# Tuning a minibinder against a bacterial four helix bundle protein

The target is a bacterial four helix bundle protein: MAKSETIPVQIDAEKLCKHTLIITNNLNNFPKKYRFTLVDRILRITFDIHDDICNANNSYDMAQRVFYIENAIASCRKLKFYVRMCNEVLKPKCSISYWDELISGIEKQLLNWRVSTKKLL

The starting minibinder is: MTEEERKDLKELIKELKKVYLDMKKNPKKYGITEEDFAFQENLFKELFIELKIKEKGLSEEEVREKVKKKYGFDESEELSDEELGVLLIEEFEN

Structure prediction before any mutation:
Amino acid sequence: MAKSETIPVQIDAEKLCKHTLIITNNLNNFPKKYRFTLVDRILRITFDIHDDICNANNSYDMAQRVFYIENAIASCRKLKFYVRMCNEVLKPKCSISYWDELISGIEKQLLNWRVSTKKLL
Amino acid sequence: MTEEERKDLKELIKELKKVYLDMKKNPKKYGITEEDFAFQENLFKELFIELKIKEKGLSEEEVREKVKKKYGFDESEELSDEELGVLLIEEFEN
Repeated sequence: MAKSETIPVQIDAEKLCKHTLIITNNLNNFPKKYRFTLVDRILRITFDIHDDICNANNSYDMAQRVFYIENAIASCRKLKFYVRMCNEVLKPKCSISYWDELISGIEKQLLNWRVSTKKLL
Repeated sequence: MTEEERKDLKELIKELKKVYLDMKKNPKKYGITEEDFAFQENLFKELFIELKIKEKGLSEEEVREKVKKKYGFDESEELSDEELGVLLIEEFEN
């Protein structure tokens, strides 16, 4: 039925996409003036994480799979940077701790996945 | 871009610079480990370059040429992204 099975880190990346959309669409957290600067960058990075995880899951070549996993890891670190900056610049009314935890949880899963994938090279 | 959008962008750039300088001085406050410091600093420089280019309404090449002229670089010299970011951050203080 499904071509490849959905894995836990992919579910978490979907959760991150939904959460990020909710937070960045809230004008109390992200005023309209930051949409084409901070919000655009955050959304792009967030969807890149999800897309790279999906591409890794669909890769039959383990070297190519590692490539996508490493891109996703780098994007997680980049997104954490922007989340921390938003916290300092915007002082949002919502807590960013859950957002940061989602990103860190995905990063940890990706690091473990990279190790297991490299064993198959 | 409108005059209001440019004004908002200038304000954002000022706030980002303050955060960047505080991160360098107090990395523990931001949860920055020594291991992550260079990575995060490079990301901030990359962001600041992009925003300064957008603020000035210039191409990246034009911004690079203006920085080279201001700091006395030879026309044949190429600035790395790191050098450009550092100089743009310093320009904002001066």

Every structure and effect described here comes from a structure prediction model, and no binding was measured.

## 1. V19H/Y30D/F44W

We begin with V19H/Y30D/F44W, and predicted binding is reduced relative to the starting design. In that design, binder V19 on helix 1 and Y30 in the following loop lie against target E88, while F44 on helix 2 touches target F81 and M85. The variant cannot be placed reliably, so we have no new contacts to read. Aspartate near a glutamate may be repelled, and tryptophan may be too bulky, but these are inferences. The starting design remains the incumbent.

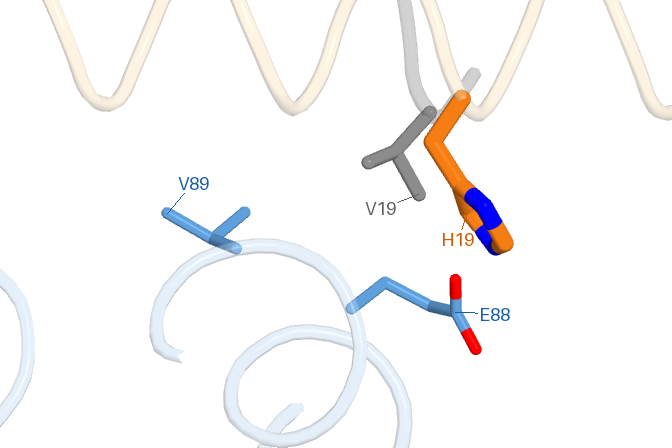
V19H (old side chain gray, new orange) beside target E88 and V89 (blue), with the variant laid onto the earlier pose. In every panel, a dashed line is a polar contact in that particular model; the text counts only contacts that most of the models share.

## 2. L47I/E50M/K54N

With L47I/E50M/K54N, all on helix 2, predicted affinity decreases. In the incumbent, L47 rests against target R41 and Y82, E50 forms a salt bridge with target R41, and K54 hydrogen bonds to the backbone of target F36. Methionine has no charge to offer the arginine, and asparagine has less reach than lysine. Either could matter, but the variant's position is too uncertain to tell, and we set it aside.

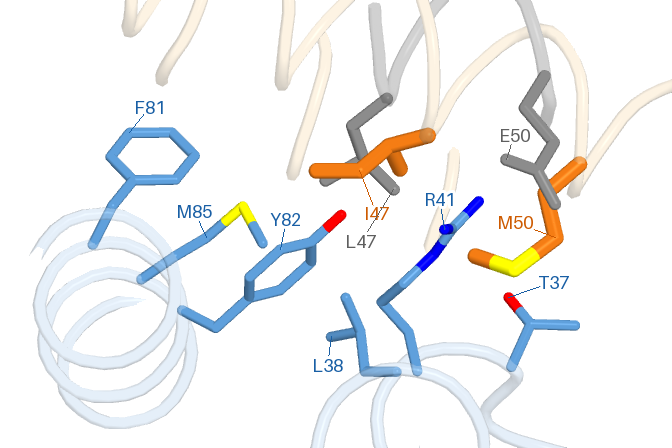
L47I and E50M near target T37, L38, R41 and Y82.

## 3. Q40F

A single replacement on helix 2, Q40F, increases predicted affinity by a large margin. The glutamine touches only target F81, whereas the phenylalanine reaches both F81 and M85. An aromatic ring probably covers this nonpolar patch better than a polar amide can.

Other contacts appear too: binder V19 meets target V89, the backbone of binder G31 hydrogen bonds to target R84, and binder D36 meets target F81. Because only one residue changes, we can give it the credit. This variant becomes the incumbent.

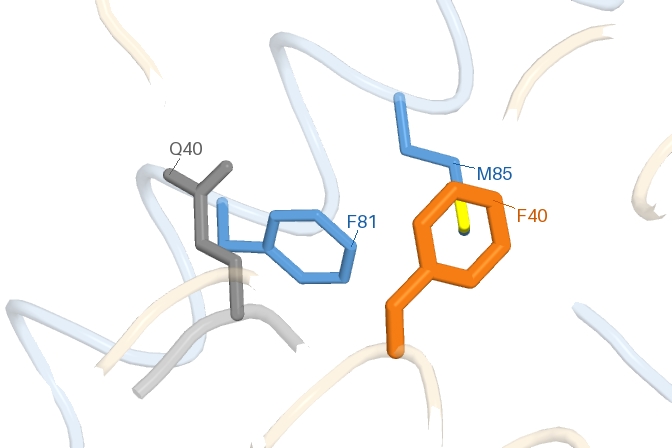
Q40F beside target F81 and M85, with the old binder laid onto the new pose.

## 4. Y30A/E35I/F39L

The modelled interface deteriorates sharply with Y30A/E35I/F39L. Alanine at loop position 30 gives up the tyrosine's contact with target E88. On helix 2, I35 loses target R77, and L39 keeps target K78 and F81 but also lets go of R77. Although binder L43 picks up target F81, binder D36 loses it, and binder V19 loses target V89. The likely problem is thinner coverage of the target, and we keep the incumbent.

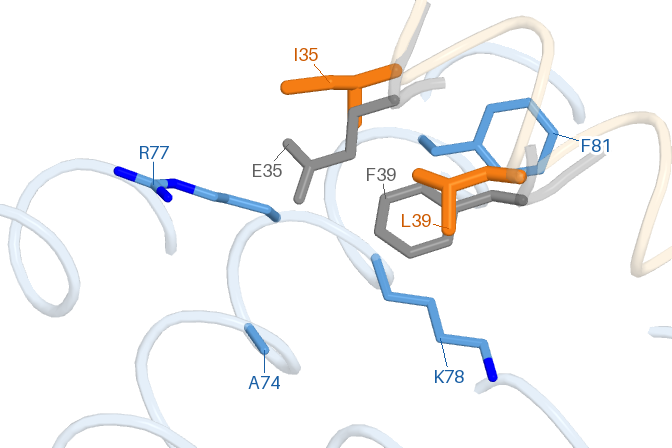
F39L and E35I near target A74, R77, K78 and F81.

## 5. V19W/E35W/E46W

V19W/E35W/E46W is strongly disfavored by the calculation. The binder adopts a different pose. Where V19 touches target E88 and V89, W19 spreads over target F81, R84, M85 and E88. Position 35 leaves target R77 and only grazes R41, while position 46 trades a salt bridge with target R41 for contact with target Y34 and F36. The bulky rings may not fit the original arrangement, and the surface they find evidently does not compensate. The incumbent stays.

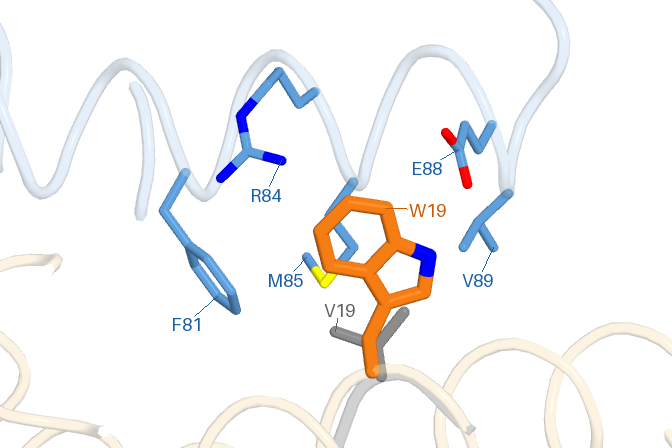
V19W among target F81, R84, M85, E88 and V89, with the old binder laid onto the new pose.

## 6. L12Q/D22K/F39W

Predicted binding is improved by L12Q/D22K/F39W. On helix 1, L12 lies against target Y34, T37 and L38. Glutamine gives up L38 but keeps the others, adding hydrogen bonds to target T37 and the backbone of target K33. Position 22, which has no lasting contact as aspartate, forms a salt bridge with target E88 as lysine.

W39 touches the same target residues as F39: R77, K78 and F81. Binder I32 gains target F81, and binder E35 loses target R77. The new polar pairings are a plausible explanation, though no replacement is isolated. All three go into the new incumbent.

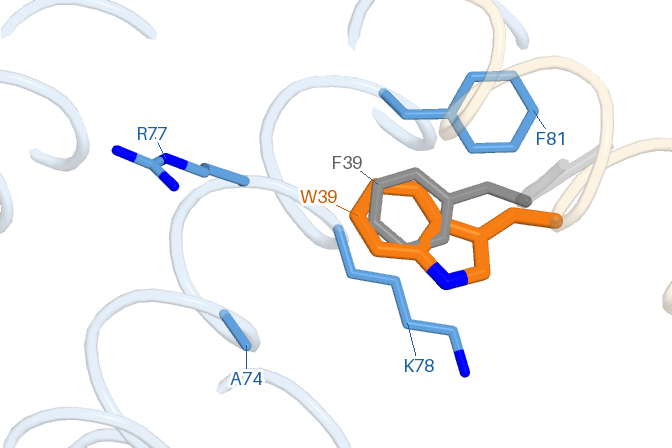
F39W beside target A74, R77, K78 and F81.

## 7. E11K/L16E/L47K

E11K/L16E/L47K is expected to hurt considerably. In the incumbent, E11 only brushes target K33, L16 lightly touches target M85 and V89, and L47 contacts target T37. The model finds no dependable placement for the variant. We can suspect that K11 faces a like charge, and that charging two leucine positions disturbs nonpolar packing, possibly within the binder itself. We keep none of these replacements.

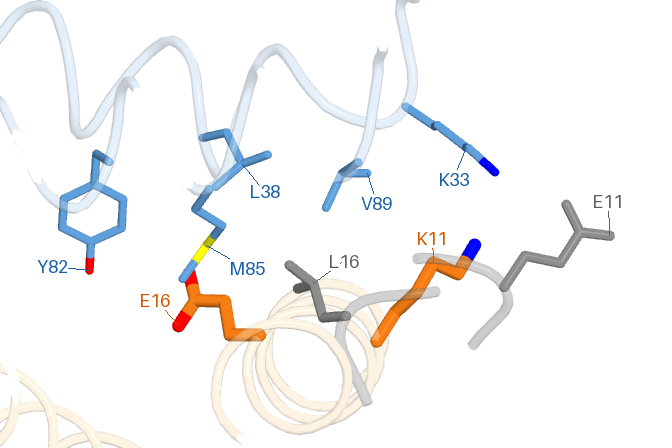
L16E and E11K near target K33, L38, M85 and V89.

## 8. I32M

With I32M, predicted binding is essentially unchanged. This residue sits in the loop between helices 1 and 2, and both side chains touch target F81. A branched hydrophobe and a flexible one seem to serve about equally well here. The incumbent keeps its isoleucine.

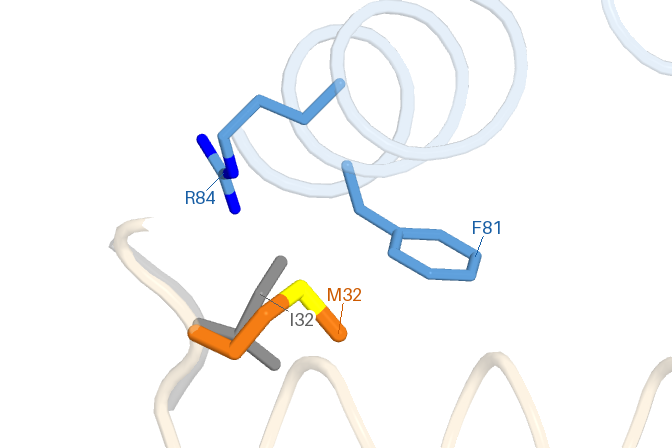
I32M beside target F81 and R84.

## 9. D8S/Y30R/D36S

Predicted affinity decreases steeply with D8S/Y30R/D36S. In the incumbent, D8 lies against target K33 and Y30 against target E88, while D36 touches target F81 and forms a salt bridge with target R84. The variant has no trustworthy pose. Removing two acids from beside basic target residues may be costly, and any attraction between R30 and target E88 is not enough to rescue the combination. The incumbent stands.

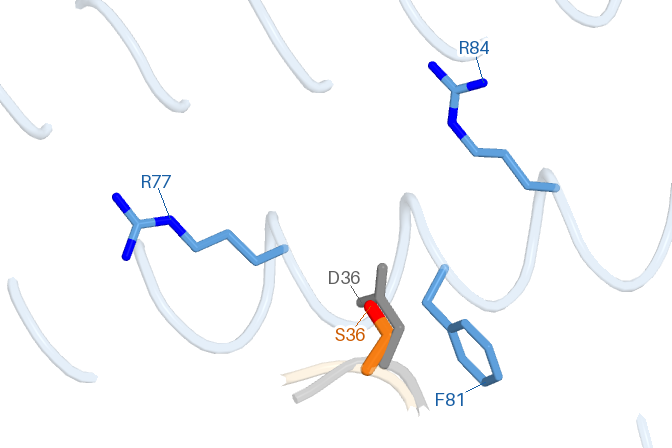
D36S near target R77, F81 and R84.

## 10. R6K/A38G/E65K

R6K/A38G/E65K is favored by the calculation. These positions sit on helices 1, 2 and 3, respectively, and none holds a steady contact with the target before or after. The contacts therefore do not explain the gain. An effect on the binder's shape or overall charge is conceivable. We carry all three forward as the incumbent.

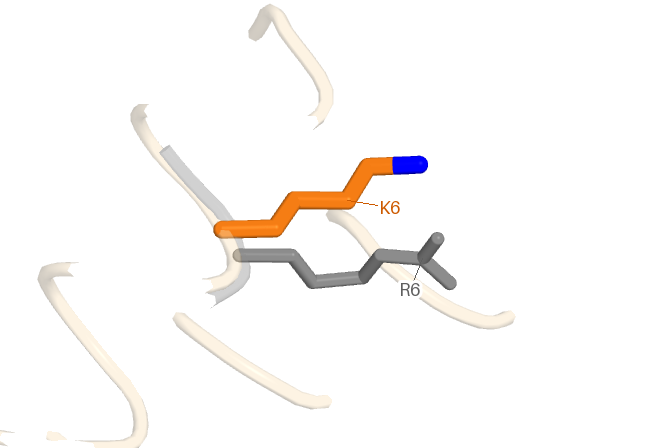
R6K, with no target residue close enough to be drawn.

## 11. V19I/F40Y/L43Q

For V19I/F40Y/L43Q, predicted binding is greatly reduced. In the incumbent, V19 meets target E88 and V89, F40 covers target F81 and M85, and L43 now lies against target R41 and Y82. The variant cannot be positioned with any certainty. A hydroxyl at 40 and an amide at 43 add polar groups where nonpolar side chains sit, and burying them without partners could be expensive. We stay with the incumbent.

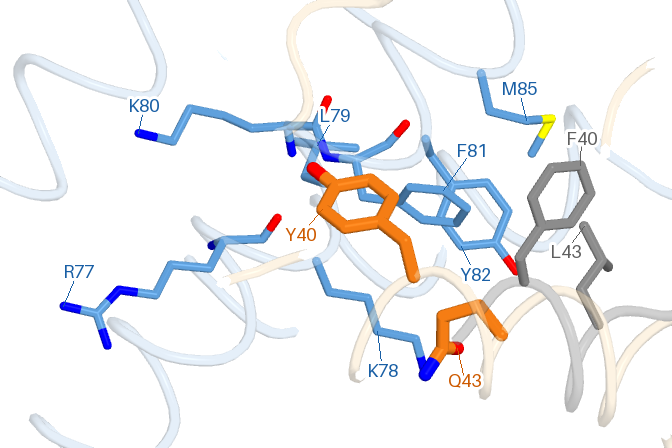
L43Q and F40Y near target K78, F81, Y82 and M85, with the variant laid onto the earlier pose.

## 12. D8R/V19I/L43I

D8R/V19I/L43I is also heavily disfavored by the calculation, and its placement is unresolved. Arginine at 8 would put a positive charge where aspartate meets target K33. Isoleucine adds bulk at 19, beside target E88 and V89, and moves the branch point at 43, beside target R41 and Y82. This variant shares V19I with the previous one, but both also alter L43, so we cannot blame either position alone. The incumbent is retained.

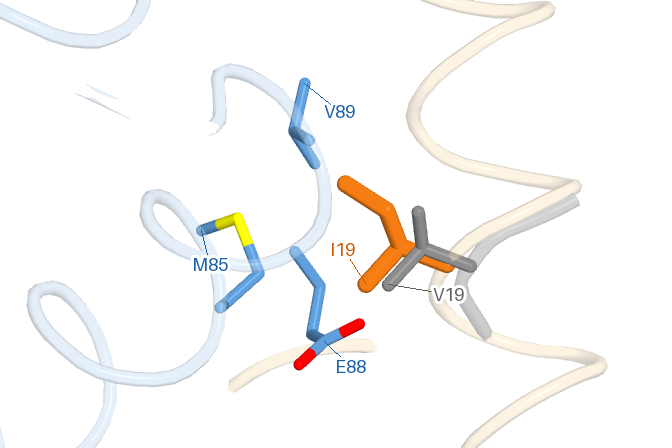
V19I near target M85, E88 and V89, with the variant laid onto the earlier pose.

## 13. L9K/G31S/D36S

With L9K/G31S/D36S, the modelled interface deteriorates markedly. Yet K9 makes fuller contact with target T37 than the leucine does, S31 keeps the backbone hydrogen bond to target R84, and S36 still touches target F81. Binder E50 gains a salt bridge with target R41, while binder I32 loses target F81. These shifts hardly explain so large a drop. The loop may depend on glycine's flexibility, or the acid at 36 may matter near target R84. We keep the incumbent.

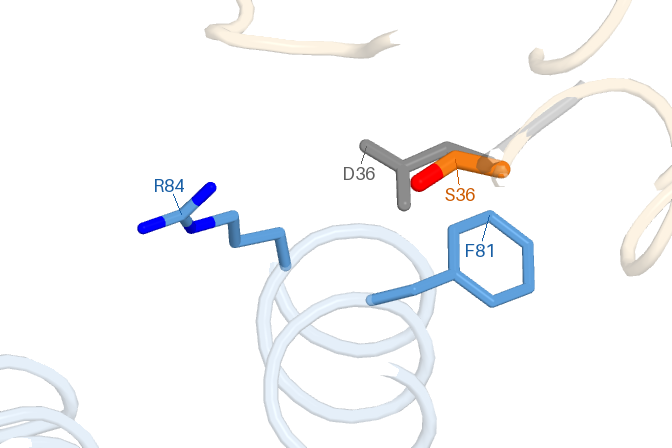
D36S beside target F81 and R84.

## 14. D8Q/M23K/L43N

D8Q/M23K/L43N brings a large decrease in predicted affinity. The incumbent has D8 against target K33, M23 against target E88, and L43 against target R41 and Y82. No convincing pose emerges for the variant. Lysine might seem a natural partner for target E88, but it arrives with the loss of an acid at 8 and a small polar residue at 43, either of which could outweigh it. The variant is dropped.

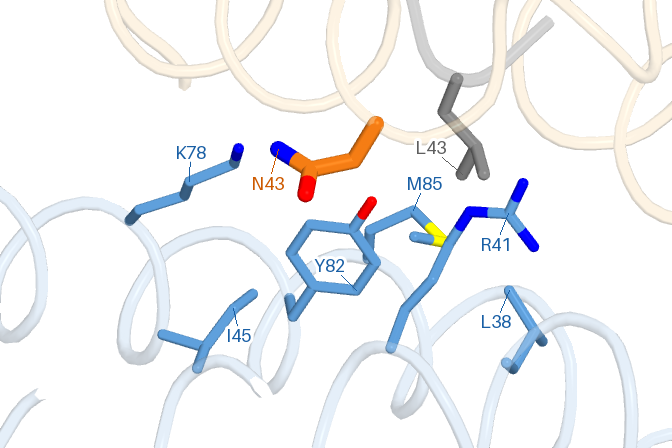
L43N near target L38, R41, Y82 and M85, with the variant laid onto the earlier pose.

## 15. L16V/K22H/L47A

We expect L16V/K22H/L47A to hurt substantially, and the model cannot settle where it sits. In the incumbent, L16 skims target M85 and V89, K22 pairs with target E88, and L47 touches target T37. Histidine, shorter and mostly neutral, is probably a poor stand-in for the lysine, and shrinking both leucines may leave gaps. The incumbent holds.

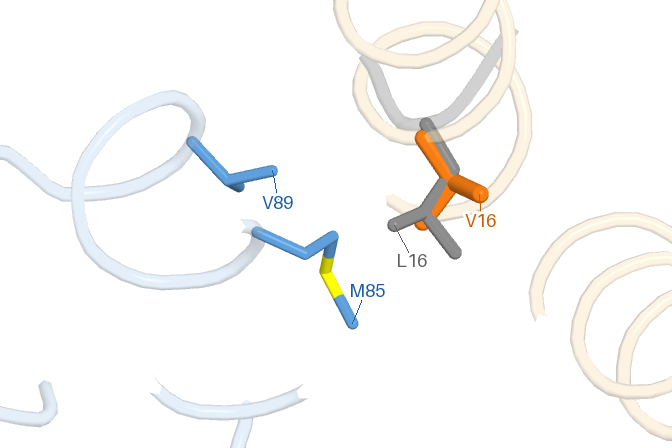
L16V near target M85 and V89, with the variant laid onto the earlier pose.

## 16. I53H/F73I/L87K

The modelled interface improves with I53H/F73I/L87K. The positions lie on helix 2, in a later loop and on helix 4, and neither the old nor the new residues keep contact with the target. Any benefit is presumably indirect, perhaps through the binder's own fold, and the contacts cannot account for it. This variant becomes the incumbent.

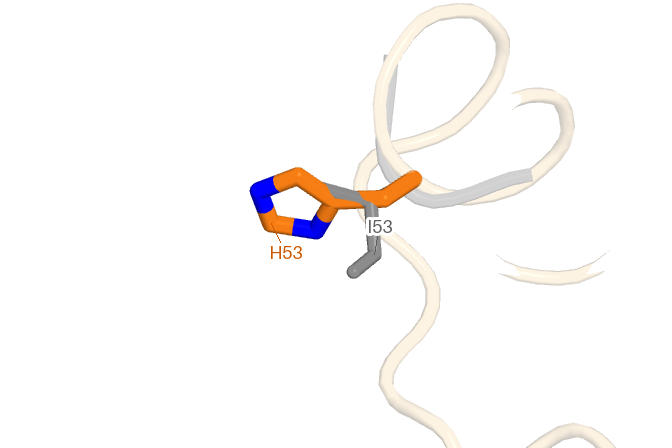
I53H, with no target residue near enough to appear.

## 17. Q12N/M23F/W39F

Predicted binding is reduced with Q12N/M23F/W39F. N12 preserves the glutamine's contacts, including the hydrogen bonds to target T37 and the K33 backbone. F23 adds target M85 to the methionine's contact with E88, and F39 retains target R77, K78 and F81. Binder L16 also settles against target L38 and M85, and binder L43 reaches M85. Touching more residues need not mean fitting better, and these contacts leave the decline unexplained. The incumbent stays.

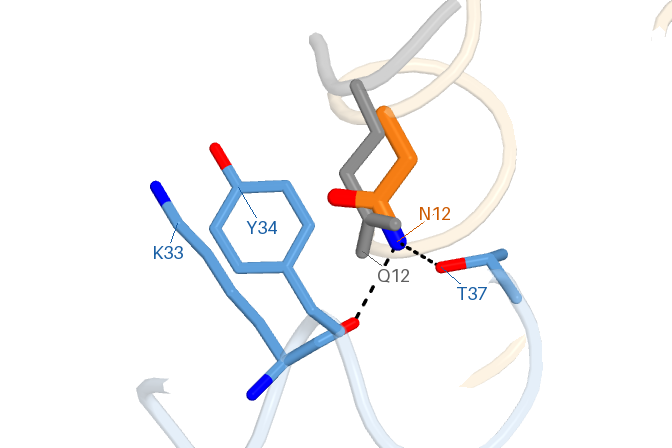
Q12N beside target K33, Y34 and T37.

## 18. Q12S

On its own, Q12S decreases predicted affinity. Serine still touches target Y34 and T37 and hydrogen bonds to T37, but it loses the bond to the backbone of target K33, probably because it is too short. The same extra contacts from binder L16 and L43 appear as in the previous variant, without making up the difference. We keep the glutamine.

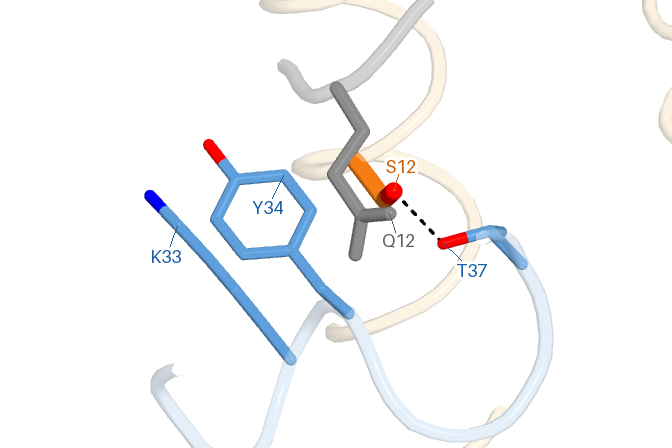
Q12S beside target K33, Y34 and T37.

## 19. F40L

With F40L, the modelled interface deteriorates severely. Leucine keeps target F81 but loses M85, and binder V19 loses target V89, undoing gains that came with Q40F. A salt bridge from binder E11 to target K33 and a contact from binder L43 to target M85 do not compensate. Nonpolar character alone seems insufficient at 40, where the ring's size and flat shape probably matter. The incumbent keeps F40.

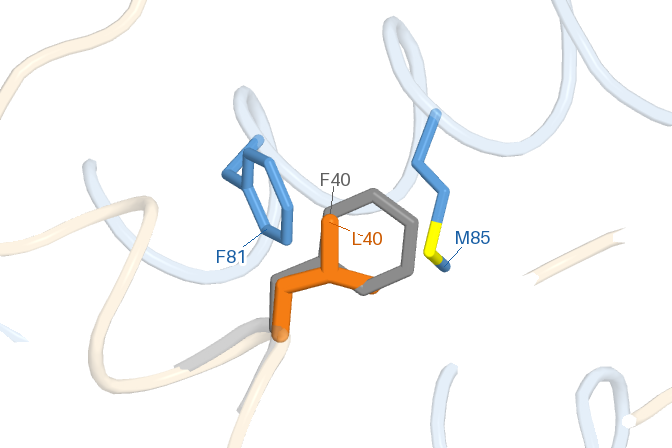
F40L beside target F81 and M85.

## The resulting design

The best design is the incumbent from variant 16: MTEEEKKDLKEQIKELKKVYLKMKKNPKKYGITEEDFGWFENLFKELFIELKHKEKGLSEEEVRKKVKKKYGIDESEELSDEELGVKLIEEFEN

It combines Q40F, L12Q/D22K/F39W, R6K/A38G/E65K and I53H/F73I/L87K. Its predicted binding is greatly improved over the start, and its interface is modelled with confidence.

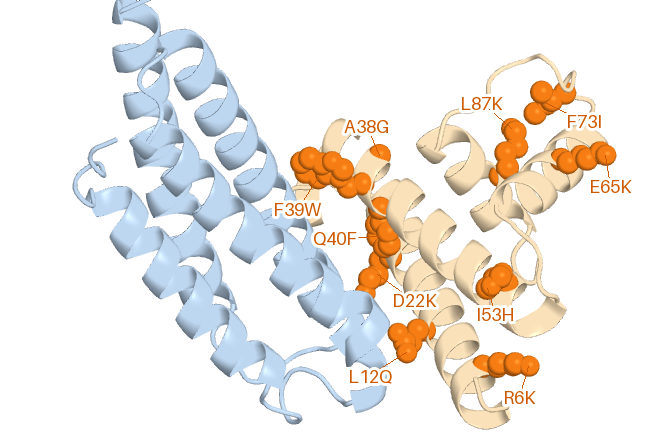
The final complex, with the target pale blue, the binder pale orange and side chains that differ from the start as orange spheres.

## What this target wants from a binder

Above all, the predictions favor phenylalanine at binder position 40, spanning target F81 and M85. Glutamine and leucine both do far worse there. Around target F81, the favored design places a hydrophobe at 32, where isoleucine and methionine are comparable, along with D36 and the aromatic W39, which also covers target R77 and K78.

At position 12, the predictions favor a polar side chain long enough to hydrogen bond to both target T37 and the K33 backbone, with glutamine preferred over serine.

The remaining preferences are less certain, because they come from combined replacements. The favored design matches the target's charges, with K22 pairing with target E88, E46 pairing with target R41, and D8 beside target K33. It sets the compact V19 against target E88 and V89, with M23 and Y30 also resting on E88. It keeps leucine at 43, against target R41 and Y82, and at 47, against target T37.

The calculations argue against combinations that shrink or charge the leucines at 16 and 47, replace L43, remove the acids at 8 and 36, or crowd the interface with several tryptophans at once.